# Editing a nanobody against the DDB_G0290971 MATH domain

The target is the MATH domain of the *Dictyostelium discoideum* TNF receptor-associated factor family protein DDB_G0290971.

Target sequence: KNSIIFATFSTHKLKRVNEGISTVPLDVGNNKFKLTLYPNGYDESNKGNISAYLYRVSINEPAVKVSFTFVFNNQDSRKNRTYRIQEYTFNGGATSGWGYPKTLKTVDVDSANGWLTDEDKLVIGLRI

Starting nanobody, numbered sequentially along the chain: EVQLVESGGGLVQPGGSLRLSCAASGRTSRIEAVGWFRQAPGKGRELVASINVNFGWTYYPDSVEGRFTISRDNAKRMVYLQMNSLRAEDTAVYYCAAIRRHSESNTYEYWGQGTQVTVSS

Predicted starting complex, target first:
């Protein structure tokens, strides 16, 4: 129940505002979710920031209230950043998402600042 | 504000096809997903297809799987429902509806006025 799901992202492929990259569906109980990053923000007001959103894609399932945390992993674990959402309801019959419009600044995400692995991937943990 | 207008309904014989259109206007960049619902007389509204307009993720219930296809043309601000192999039980008023991006309610908030589809001999 206290599991964490890790996803890796190649942020160098997406440079435009509103350009997102999503995981494959992640199983959480009877529900399926996708973790989506917008490496340069989901809209113009968030340009230059990584937006992070959790989307529920199992829309035939009943509404579910969840708390979840995005954990942005740094090579120095003391620099990890966490973004918590408490008690958000994902309603049935809709592909919807919730998250943080601004997390890390896009320009800060590089190997020198410890945000990328040796394979140039950003690693995000989802605790849900 | 977002406004949605359906078109393309009509009378069709069983086994026939129709293509419904949903035209969106206003602040359409605020739309995350569009769904097609139908409501037969005396029944509640039923979701028959949905699409996330930003990622193209689609969903269909079993009752229409393989017969209905939802698609989008974001440049034209259009969402379409292609309905094939129509049956009498598909007779209903069809509505398009939209979910706003980043809405705390995450429900279908914008609705068209509907277009009638009648499948009969």
């Amino acid at each position: 129940k206290n599991s964490i799901i890790f996803a890796t992202f190649s942020t160098h492929k997406l440079k435009r505002v509103n350009e997102g990259i999503s995981t494959v569906p992640l199983d959480v109980g009877n529900n399926k979710f996708k973790l989506t990053l917008y490496p340069n923000g989901y809209d113009e007001s968030n340009k230059g920031n990584i937006s992070a959103y959790l989307y529920r894609v199992s829309i035939n399932e009943p509404a579910v209230k969840v708390s979840f945390t995005f954990v942005f992993n740094n090579q120095d674990s003391r620099k990890n950043r966490t973004y918590r959402i408490q008690e958000y309801t994902f309603n049935g019959g809709a592909t919807s998402g919730w998250g943080y419009p601004k997390t890390l600044k896009t320009v800060d995400v590089d190997s020198a600042n410890g945000w990328l692995t040796d394979e140039d991937k950003l690693v995000i943990g989802l605790r849900i | 504000e977002v406004q949605l207008v359906e078109s393309g309904g009509g009378l069709v014989q069983p086994g026939g096809s129709l293509r419904l259109s949903c035209a969106a206007s206003g602040r359409t960049s605020r739309i995350e997903a569009v769904g097609w619902f139908r409501q037969a007389p005396g029944k509640g509204r039923e979701l028959v297809a949905s699409i996330n307009v930003n990622f193209g993720w689609t969903y269909y219930p079993d009752s229409v799987e393989g017969r209905f296809t939802i698609s989008r043309d974001n440049a034209k601000r259009m969402v379409y429902l292609q309905m094939n192999s129509l049956r009498a039980e598909d007779t209903a008023v069809y509505y398009c509806a939209a979910i706003r991006r980043h809405s705390e309610s995450n429900t279908y908030e914008y609705w068209g006025q509907g277009t009638q589809v009648t499948v009969s001999s």

All structures and binding effects here are computed rather than measured, and may be mistaken.

## Step 1: glutamate 32 to methionine, asparagine 52 to valine

Q: In the template (the best design so far), binder Glu32 in CDR1 hydrogen-bonds and packs with target Tyr55, while Asn52 in CDR2 grazes target Tyr55 and Thr95. Do these edits improve predicted binding?

A: No, it is worse, and the template stays. No reliable pose emerges. Both replacements lack hydrogen-bonding groups this patch may need.

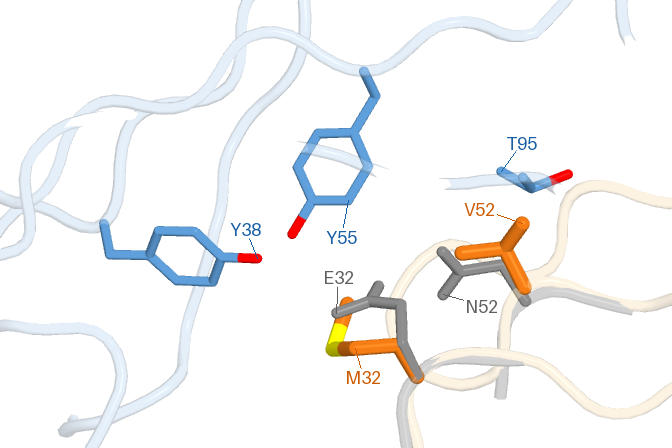
Glutamate 32 to methionine and asparagine 52 to valine, overlaid on the template's pose near target Tyr38, Tyr55 and Thr95, with old side chains gray, new ones orange and target residues blue. These views use one predicted model apiece and draw its polar contacts as dashes; some don't hold up in repeat predictions, and the text doesn't count them.

## Step 2: serine 103 to tyrosine

Q: The backbone of binder Ser103, in CDR3, hydrogen-bonds to target Tyr88. Does tyrosine help or hurt?

A: It hurts predicted binding and is dropped. The binder cannot be placed confidently, perhaps because a large ring crowds the loop.

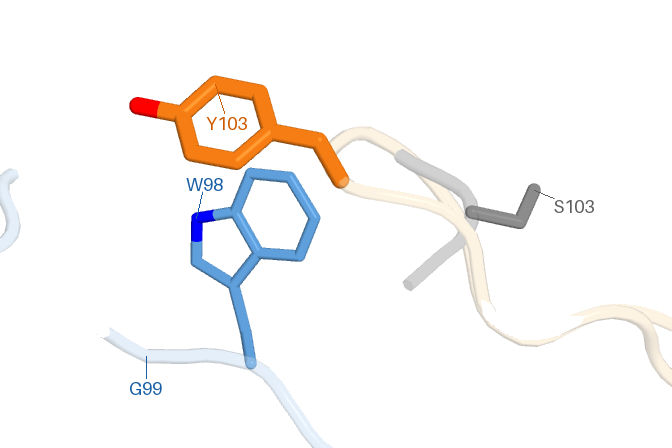
Serine 103 to tyrosine, overlaid on the template's pose near target Trp98 and Gly99.

## Step 3: phenylalanine 55 to leucine, glutamate 104 to proline

Q: Binder Phe55 in CDR2 rests against target Gly20, Thr36, Tyr38 and Tyr55, and Glu104 in CDR3 against target Trp98. Do these edits strengthen binding?

A: Yes, predicted binding is far stronger, and this becomes the template. Leu55 keeps the target tyrosines, and Pro104 keeps Trp98. Binder Ala33 and Asn52 now engage target Thr95, and Asn54 hydrogen-bonds to target Asn18, though some packing is lost elsewhere. Smaller leucine may let CDR2 settle while proline stiffens CDR3, but their shares cannot be separated.

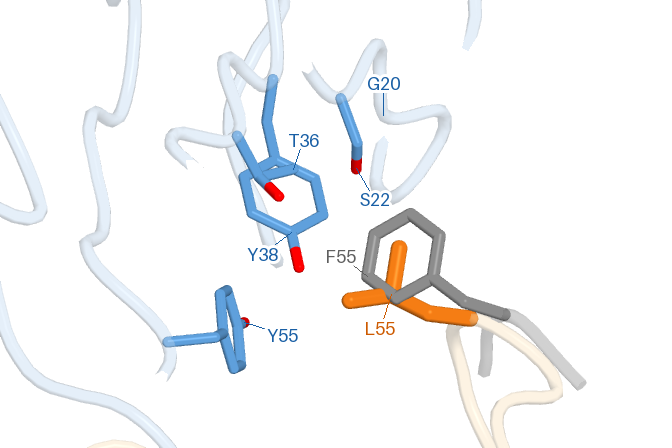
Phenylalanine 55 to leucine, with target Gly20, Thr36, Tyr38 and Tyr55.

## Step 4: leucine 55 to proline, arginine 101 to threonine, serine 105 to glutamine

Q: Binder Leu55 lies against target Tyr38 and Tyr55. In CDR3, Arg101 hydrogen-bonds to target Asn18, Tyr38 and the Tyr42 backbone, and Ser105's backbone to target Asn91. Can I order this variant without losing binding?

A: No, predicted binding drops sharply, so the template stands. The pose is uncertain. Threonine lacks arginine's reach and proline may distort CDR2, but any of the edits could be responsible.

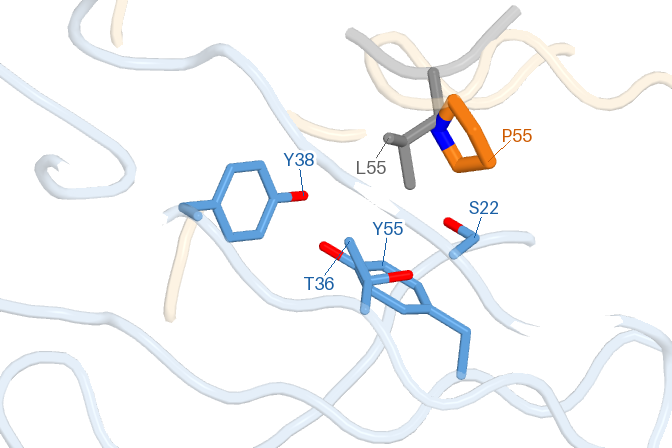
Leucine 55 to proline, overlaid on the template's pose near target Thr36, Tyr38 and Tyr55.

## Step 5: tryptophan 57 to tyrosine, histidine 102 to tyrosine, threonine 107 to proline

Q: Binder Trp57 in CDR2 covers target Ser22, Lys34, Tyr55 and Val57. In CDR3, His102 hydrogen-bonds to target Tyr53 and packs against it, Trp98 and Pro101, while Thr107 brushes target Asn91. Plainly, do these edits help or harm?

A: They harm predicted binding greatly and are discarded. No dependable pose is found. Lost tryptophan surface, crowding at 102 or a bent CDR3 could each explain it.

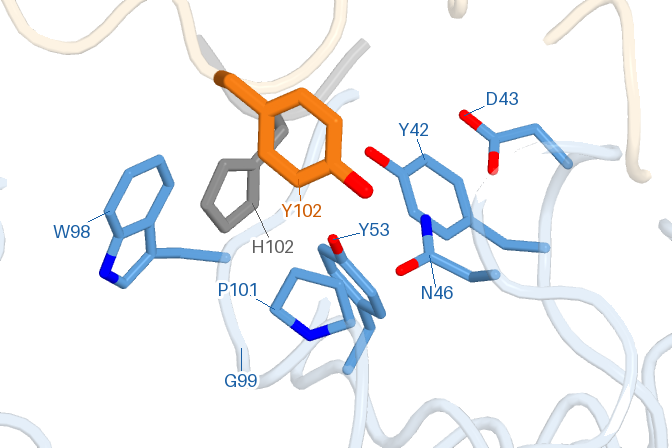
Histidine 102 to tyrosine, overlaid on the template's pose near target Tyr42, Tyr53, Trp98 and Pro101.

## Step 6: glutamate 32 to aspartate, arginine 101 to proline

Q: Binder Glu32 hydrogen-bonds to target Tyr55 and touches Ser96, while Arg101 links target Asn18, Tyr38 and Tyr42. Does this pair make the binder bind better?

A: No, modelled binding is far worse, and the template stays. Asp32 trades target Tyr55 for bonds to Tyr42 and the Gly97 backbone. Pro101 only packs against target Tyr42, and binder Pro104 leaves target Trp98. The shorter side chains probably cannot maintain the original polar network.

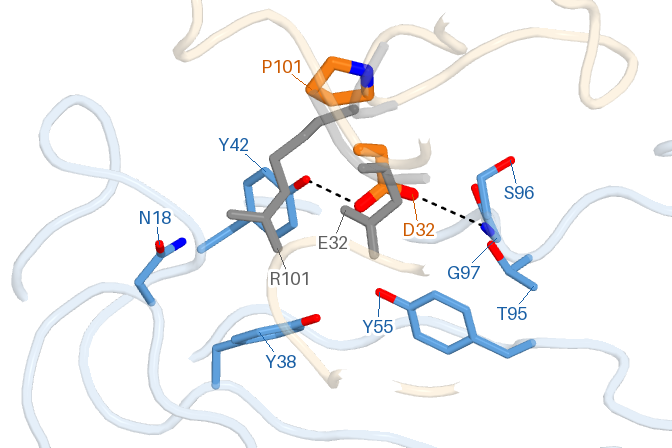
Glutamate 32 to aspartate and arginine 101 to proline, with target Asn18, Tyr38, Tyr42, Tyr55 and Gly97.

## Step 7: isoleucine 99 to glutamine, serine 105 to glutamate

Q: Binder Ile99 in CDR3 sits against target Ala94 and Ser96, and Ser105's backbone bonds to target Asn91. Do these edits help or hurt?

A: They hurt badly in the prediction and are left behind. The binder finds no convincing position. Polar glutamine may suit the spot by target Ala94 poorly, or glutamate may disturb the loop.

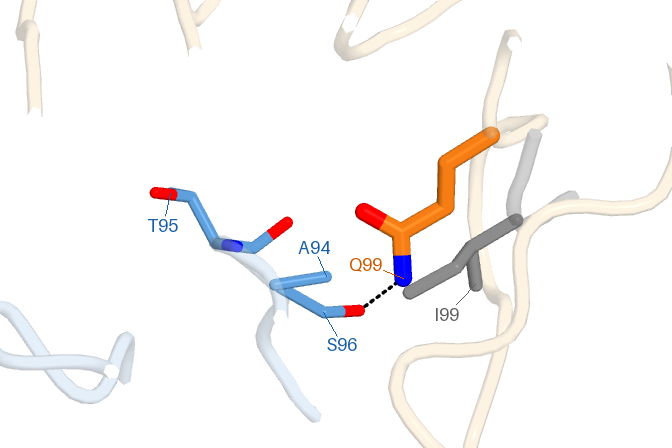
Isoleucine 99 to glutamine, with target Ala94, Thr95 and Ser96.

## Step 8: serine 105 to valine

Q: Binder Ser105 holds target Asn91 through its backbone. Does valine strengthen binding?

A: No, predicted binding is much weaker, so serine stays. The pose is unreliable. Although the contact uses the backbone, the side chain matters, perhaps because small, polar serine favors the required loop shape.

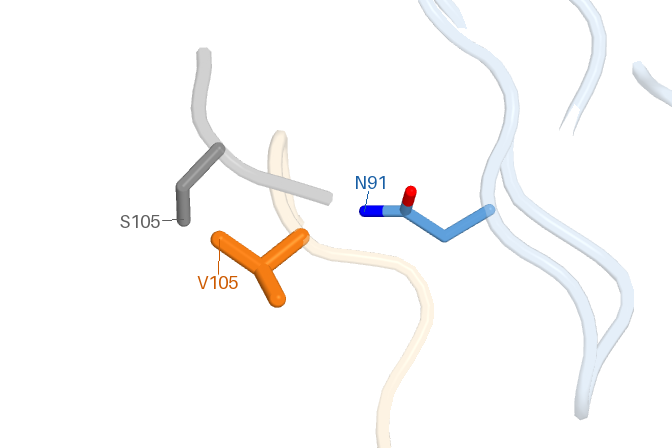
Serine 105 to valine, with target Asn91.

## Step 9: alanine 33 to serine

Q: Binder Ala33 in CDR1 rests on target Thr95. Can I order the serine variant without losing binding?

A: Yes, binding is expected to improve, and this becomes the template. Ser33 keeps the packing and hydrogen-bonds to target Thr95 and the backbone of Thr95 and Ser96. Its hydroxyl likely satisfies nearby polar groups while adding little bulk.

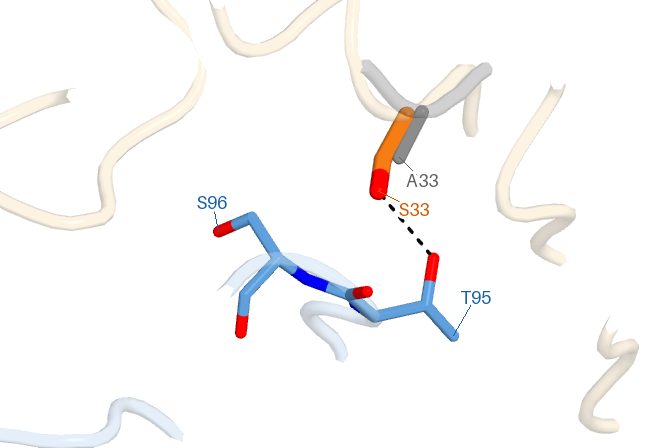
Alanine 33 to serine, with target Thr95 and Ser96.

## Step 10: arginine 30 to glycine, serine 33 to alanine, leucine 55 to phenylalanine

Q: Binder Arg30 in CDR1 has no lasting target contact, Ser33 bonds to target Thr95 and Ser96, and Leu55 leans on target Tyr55. Plainly, do these edits help or harm?

A: They harm predicted binding greatly, and the template stands. Ala33 only skims target Thr95. Phe55 regains its broad footprint, but binder Glu32, Asn52 and Asn54 lose hydrogen bonds. This fits the idea that the ring holds CDR2 away, although it is not tested alone.

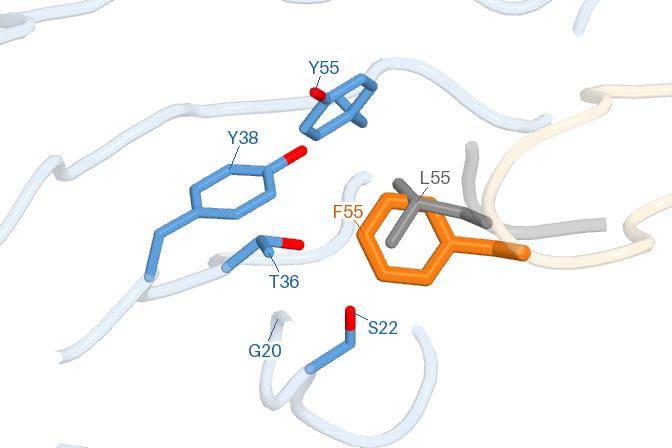
Leucine 55 to phenylalanine, with target Gly20, Thr36, Tyr38 and Tyr55.

## Step 11: histidine 102 to phenylalanine, proline 104 to glutamate

Q: Binder His102 bonds to target Tyr53 and packs against it, Trp98 and Pro101, while Pro104 also meets target Trp98. Does this pair improve binding?

A: No, predicted binding stays about the same, so the template is kept. Phe102 loses the hydrogen bond but nestles among target Tyr42, Tyr53, Tyr55, Gly97 and Trp98. Glu104 makes only glancing contact. Wider aromatic packing may offset the losses.

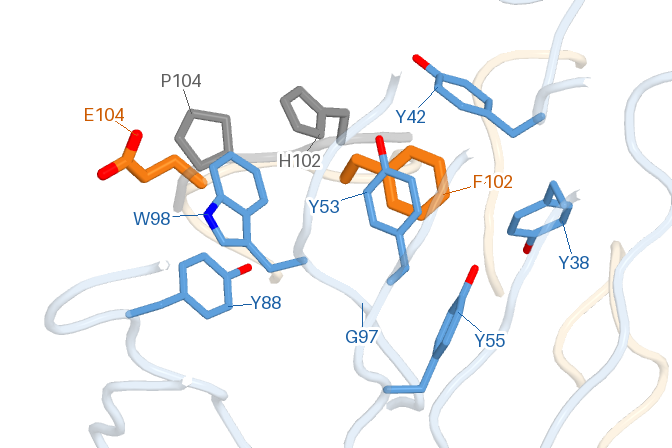
Histidine 102 to phenylalanine and proline 104 to glutamate, with target Tyr42, Tyr53, Tyr55 and Trp98.

## Step 12: histidine 102 to isoleucine

Q: Binder His102 lies among target Tyr53, Trp98 and Pro101, hydrogen-bonding to Tyr53. Does isoleucine help or hurt?

A: It hurts predicted binding severely, and histidine stays. Ile102 touches target Tyr42, Tyr53 and Trp98 but makes no hydrogen bond. This aromatic pocket seems to prefer a flat ring, though step 5 cautions that not every ring need fit.

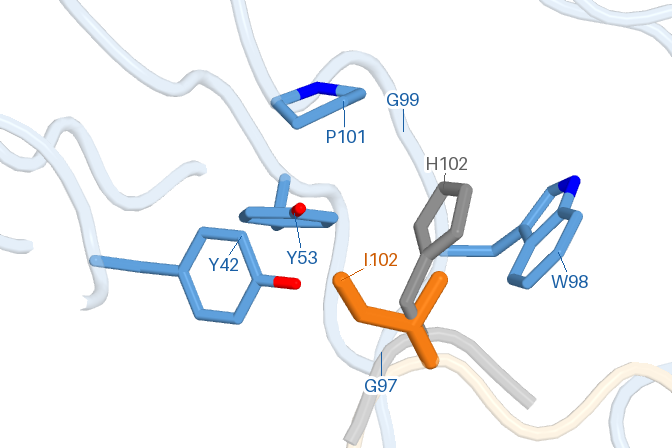
Histidine 102 to isoleucine, with target Tyr42, Tyr53, Trp98 and Pro101.

## Step 13: asparagine 106 to tryptophan

Q: Binder Asn106 in CDR3 packs against target Tyr88 and hydrogen-bonds to Asn91 and Ser96. Does tryptophan strengthen binding?

A: No, computed binding is far weaker, and the edit is dropped. Trp106 spreads over target Thr95, Ser96 and Gly97 and bonds to the Thr95 backbone, while binder Ser33 loses its bonds to Thr95. The bulky ring probably intrudes on CDR1's foothold.

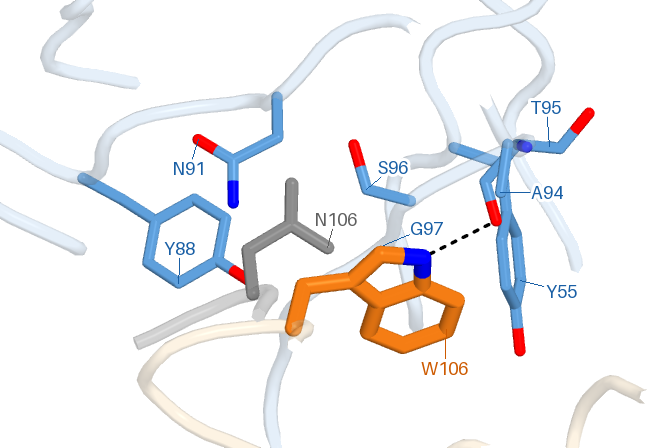
Asparagine 106 to tryptophan, with target Asn91, Thr95, Ser96 and Gly97.

## Step 14: arginine 30 to isoleucine, tyrosine 59 to phenylalanine, asparagine 106 to glycine

Q: Binder Arg30 makes no steady contact. Tyr59 in CDR2 packs against target Ile59 and Asn60, bonding to the latter, and Asn106 engages target Tyr88, Asn91 and Ser96. Can I order this variant without losing binding?

A: Yes, binding is predicted to improve, making this the template. Ile30 also lacks steady contact, Phe59 settles against target Val57, Ile59 and Thr95, and Gly106 hardly touches the target. Binder Tyr108 regains target Ala94, while Ser33 loses its Ser96 bond. Phenylalanine may suit the nonpolar patch and glycine may relieve crowding, but neither is isolated.

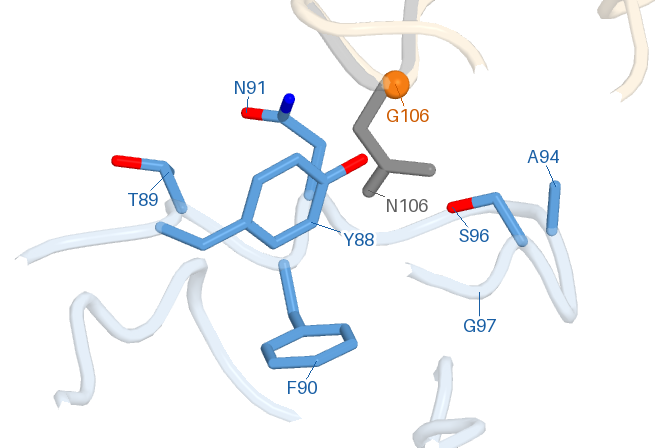
Asparagine 106 to glycine, with target Tyr88, Asn91 and Ser96.

## Step 15: serine 103 to arginine

Q: Binder Ser103 bonds through its backbone to target Tyr88. Plainly, does arginine help or harm?

A: It harms predicted binding greatly, so serine stays. The backbone bond survives, but binder Leu55 loses target Tyr38 and Ile99 loses target Ser96. As with tyrosine, extra bulk may unseat the binder.

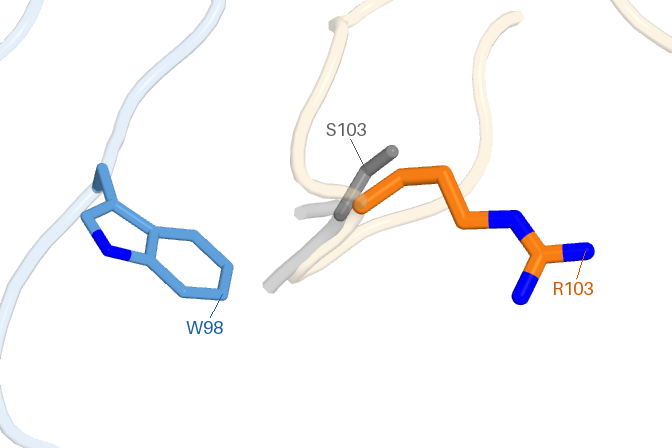
Serine 103 to arginine, with target Trp98.

## Step 16: asparagine 54 to leucine, proline 104 to valine, serine 105 to phenylalanine

Q: Binder Asn54 in CDR2 bonds to target Asn18, Pro104 rests on target Trp98, and Ser105's backbone bonds to target Asn91. Do these edits improve binding?

A: No, predicted binding is far worse, and the template stands. Leu54 merely grazes target Tyr42. The backbones of Val104 and Phe105 bond to target Tyr88 and Asn91, but packing on Trp98 disappears, and binder His102 also stops packing on target Tyr53. A shifted CDR3 and the lost Asn18 bond may both contribute.

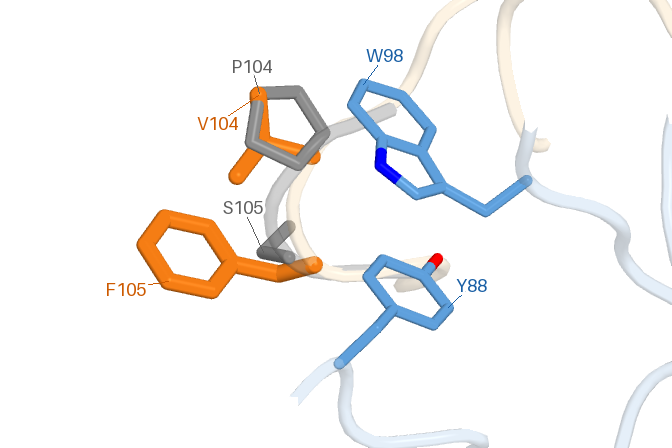
Serine 105 to phenylalanine and proline 104 to valine, with target Tyr88 and Trp98.

## Step 17: serine 50 to lysine

Q: Binder Ser50 in CDR2 lightly touches target Ile59 and Gly93. Does lysine help or hurt?

A: It hurts predicted binding badly and is discarded. No trustworthy pose emerges, possibly because a long, charged side chain has no room here.

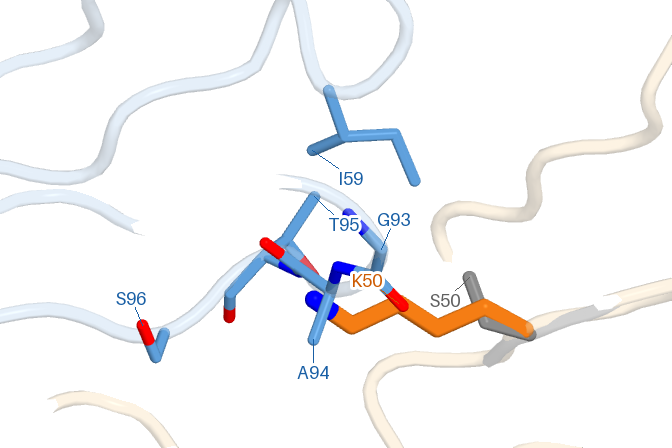
Serine 50 to lysine, overlaid on the template's pose near target Ile59, Gly93 and Thr95.

## The final design

The best design is the template from step 14, carrying Ile30, Ser33, Leu55, Phe59, Pro104 and Gly106. It is predicted to bind far better than the start, with a confidently modelled interface.

Final sequence: EVQLVESGGGLVQPGGSLRLSCAASGRTSIIESVGWFRQAPGKGRELVASINVNLGWTFYPDSVEGRFTISRDNAKRMVYLQMNSLRAEDTAVYYCAAIRRHSPSGTYEYWGQGTQVTVSS

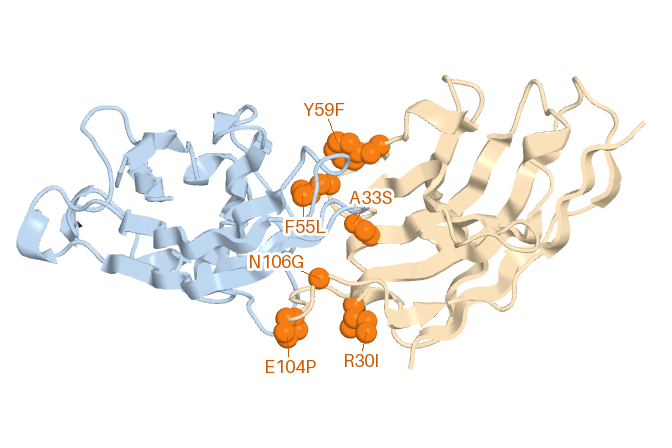
The final complex, with the target pale blue, the binder pale orange and side chains that differ from the start as orange spheres.

## What this target wants

The predictions favor a flat ring at binder position 102, against target Tyr53 and Trp98, and a small hydrogen-bonding serine at 33, beside target Thr95.

Other preferences rest on combined edits and are less certain. Binder Leu55, Trp57 and Phe59 cover the surface around target Tyr38, Tyr55, Val57 and Ile59, while Ile99 meets target Ala94 and Pro104 meets Trp98. Polar binder residues complete the fit: Glu32 bonds to target Tyr55, Asn52 to the Thr95 backbone, and Asn54 and Arg101 to Asn18.

The predictions also favor keeping serine at binder positions 50, 103 and 105, and avoiding bulk at 106. Larger side chains there fare worse in the models, even when they add contacts.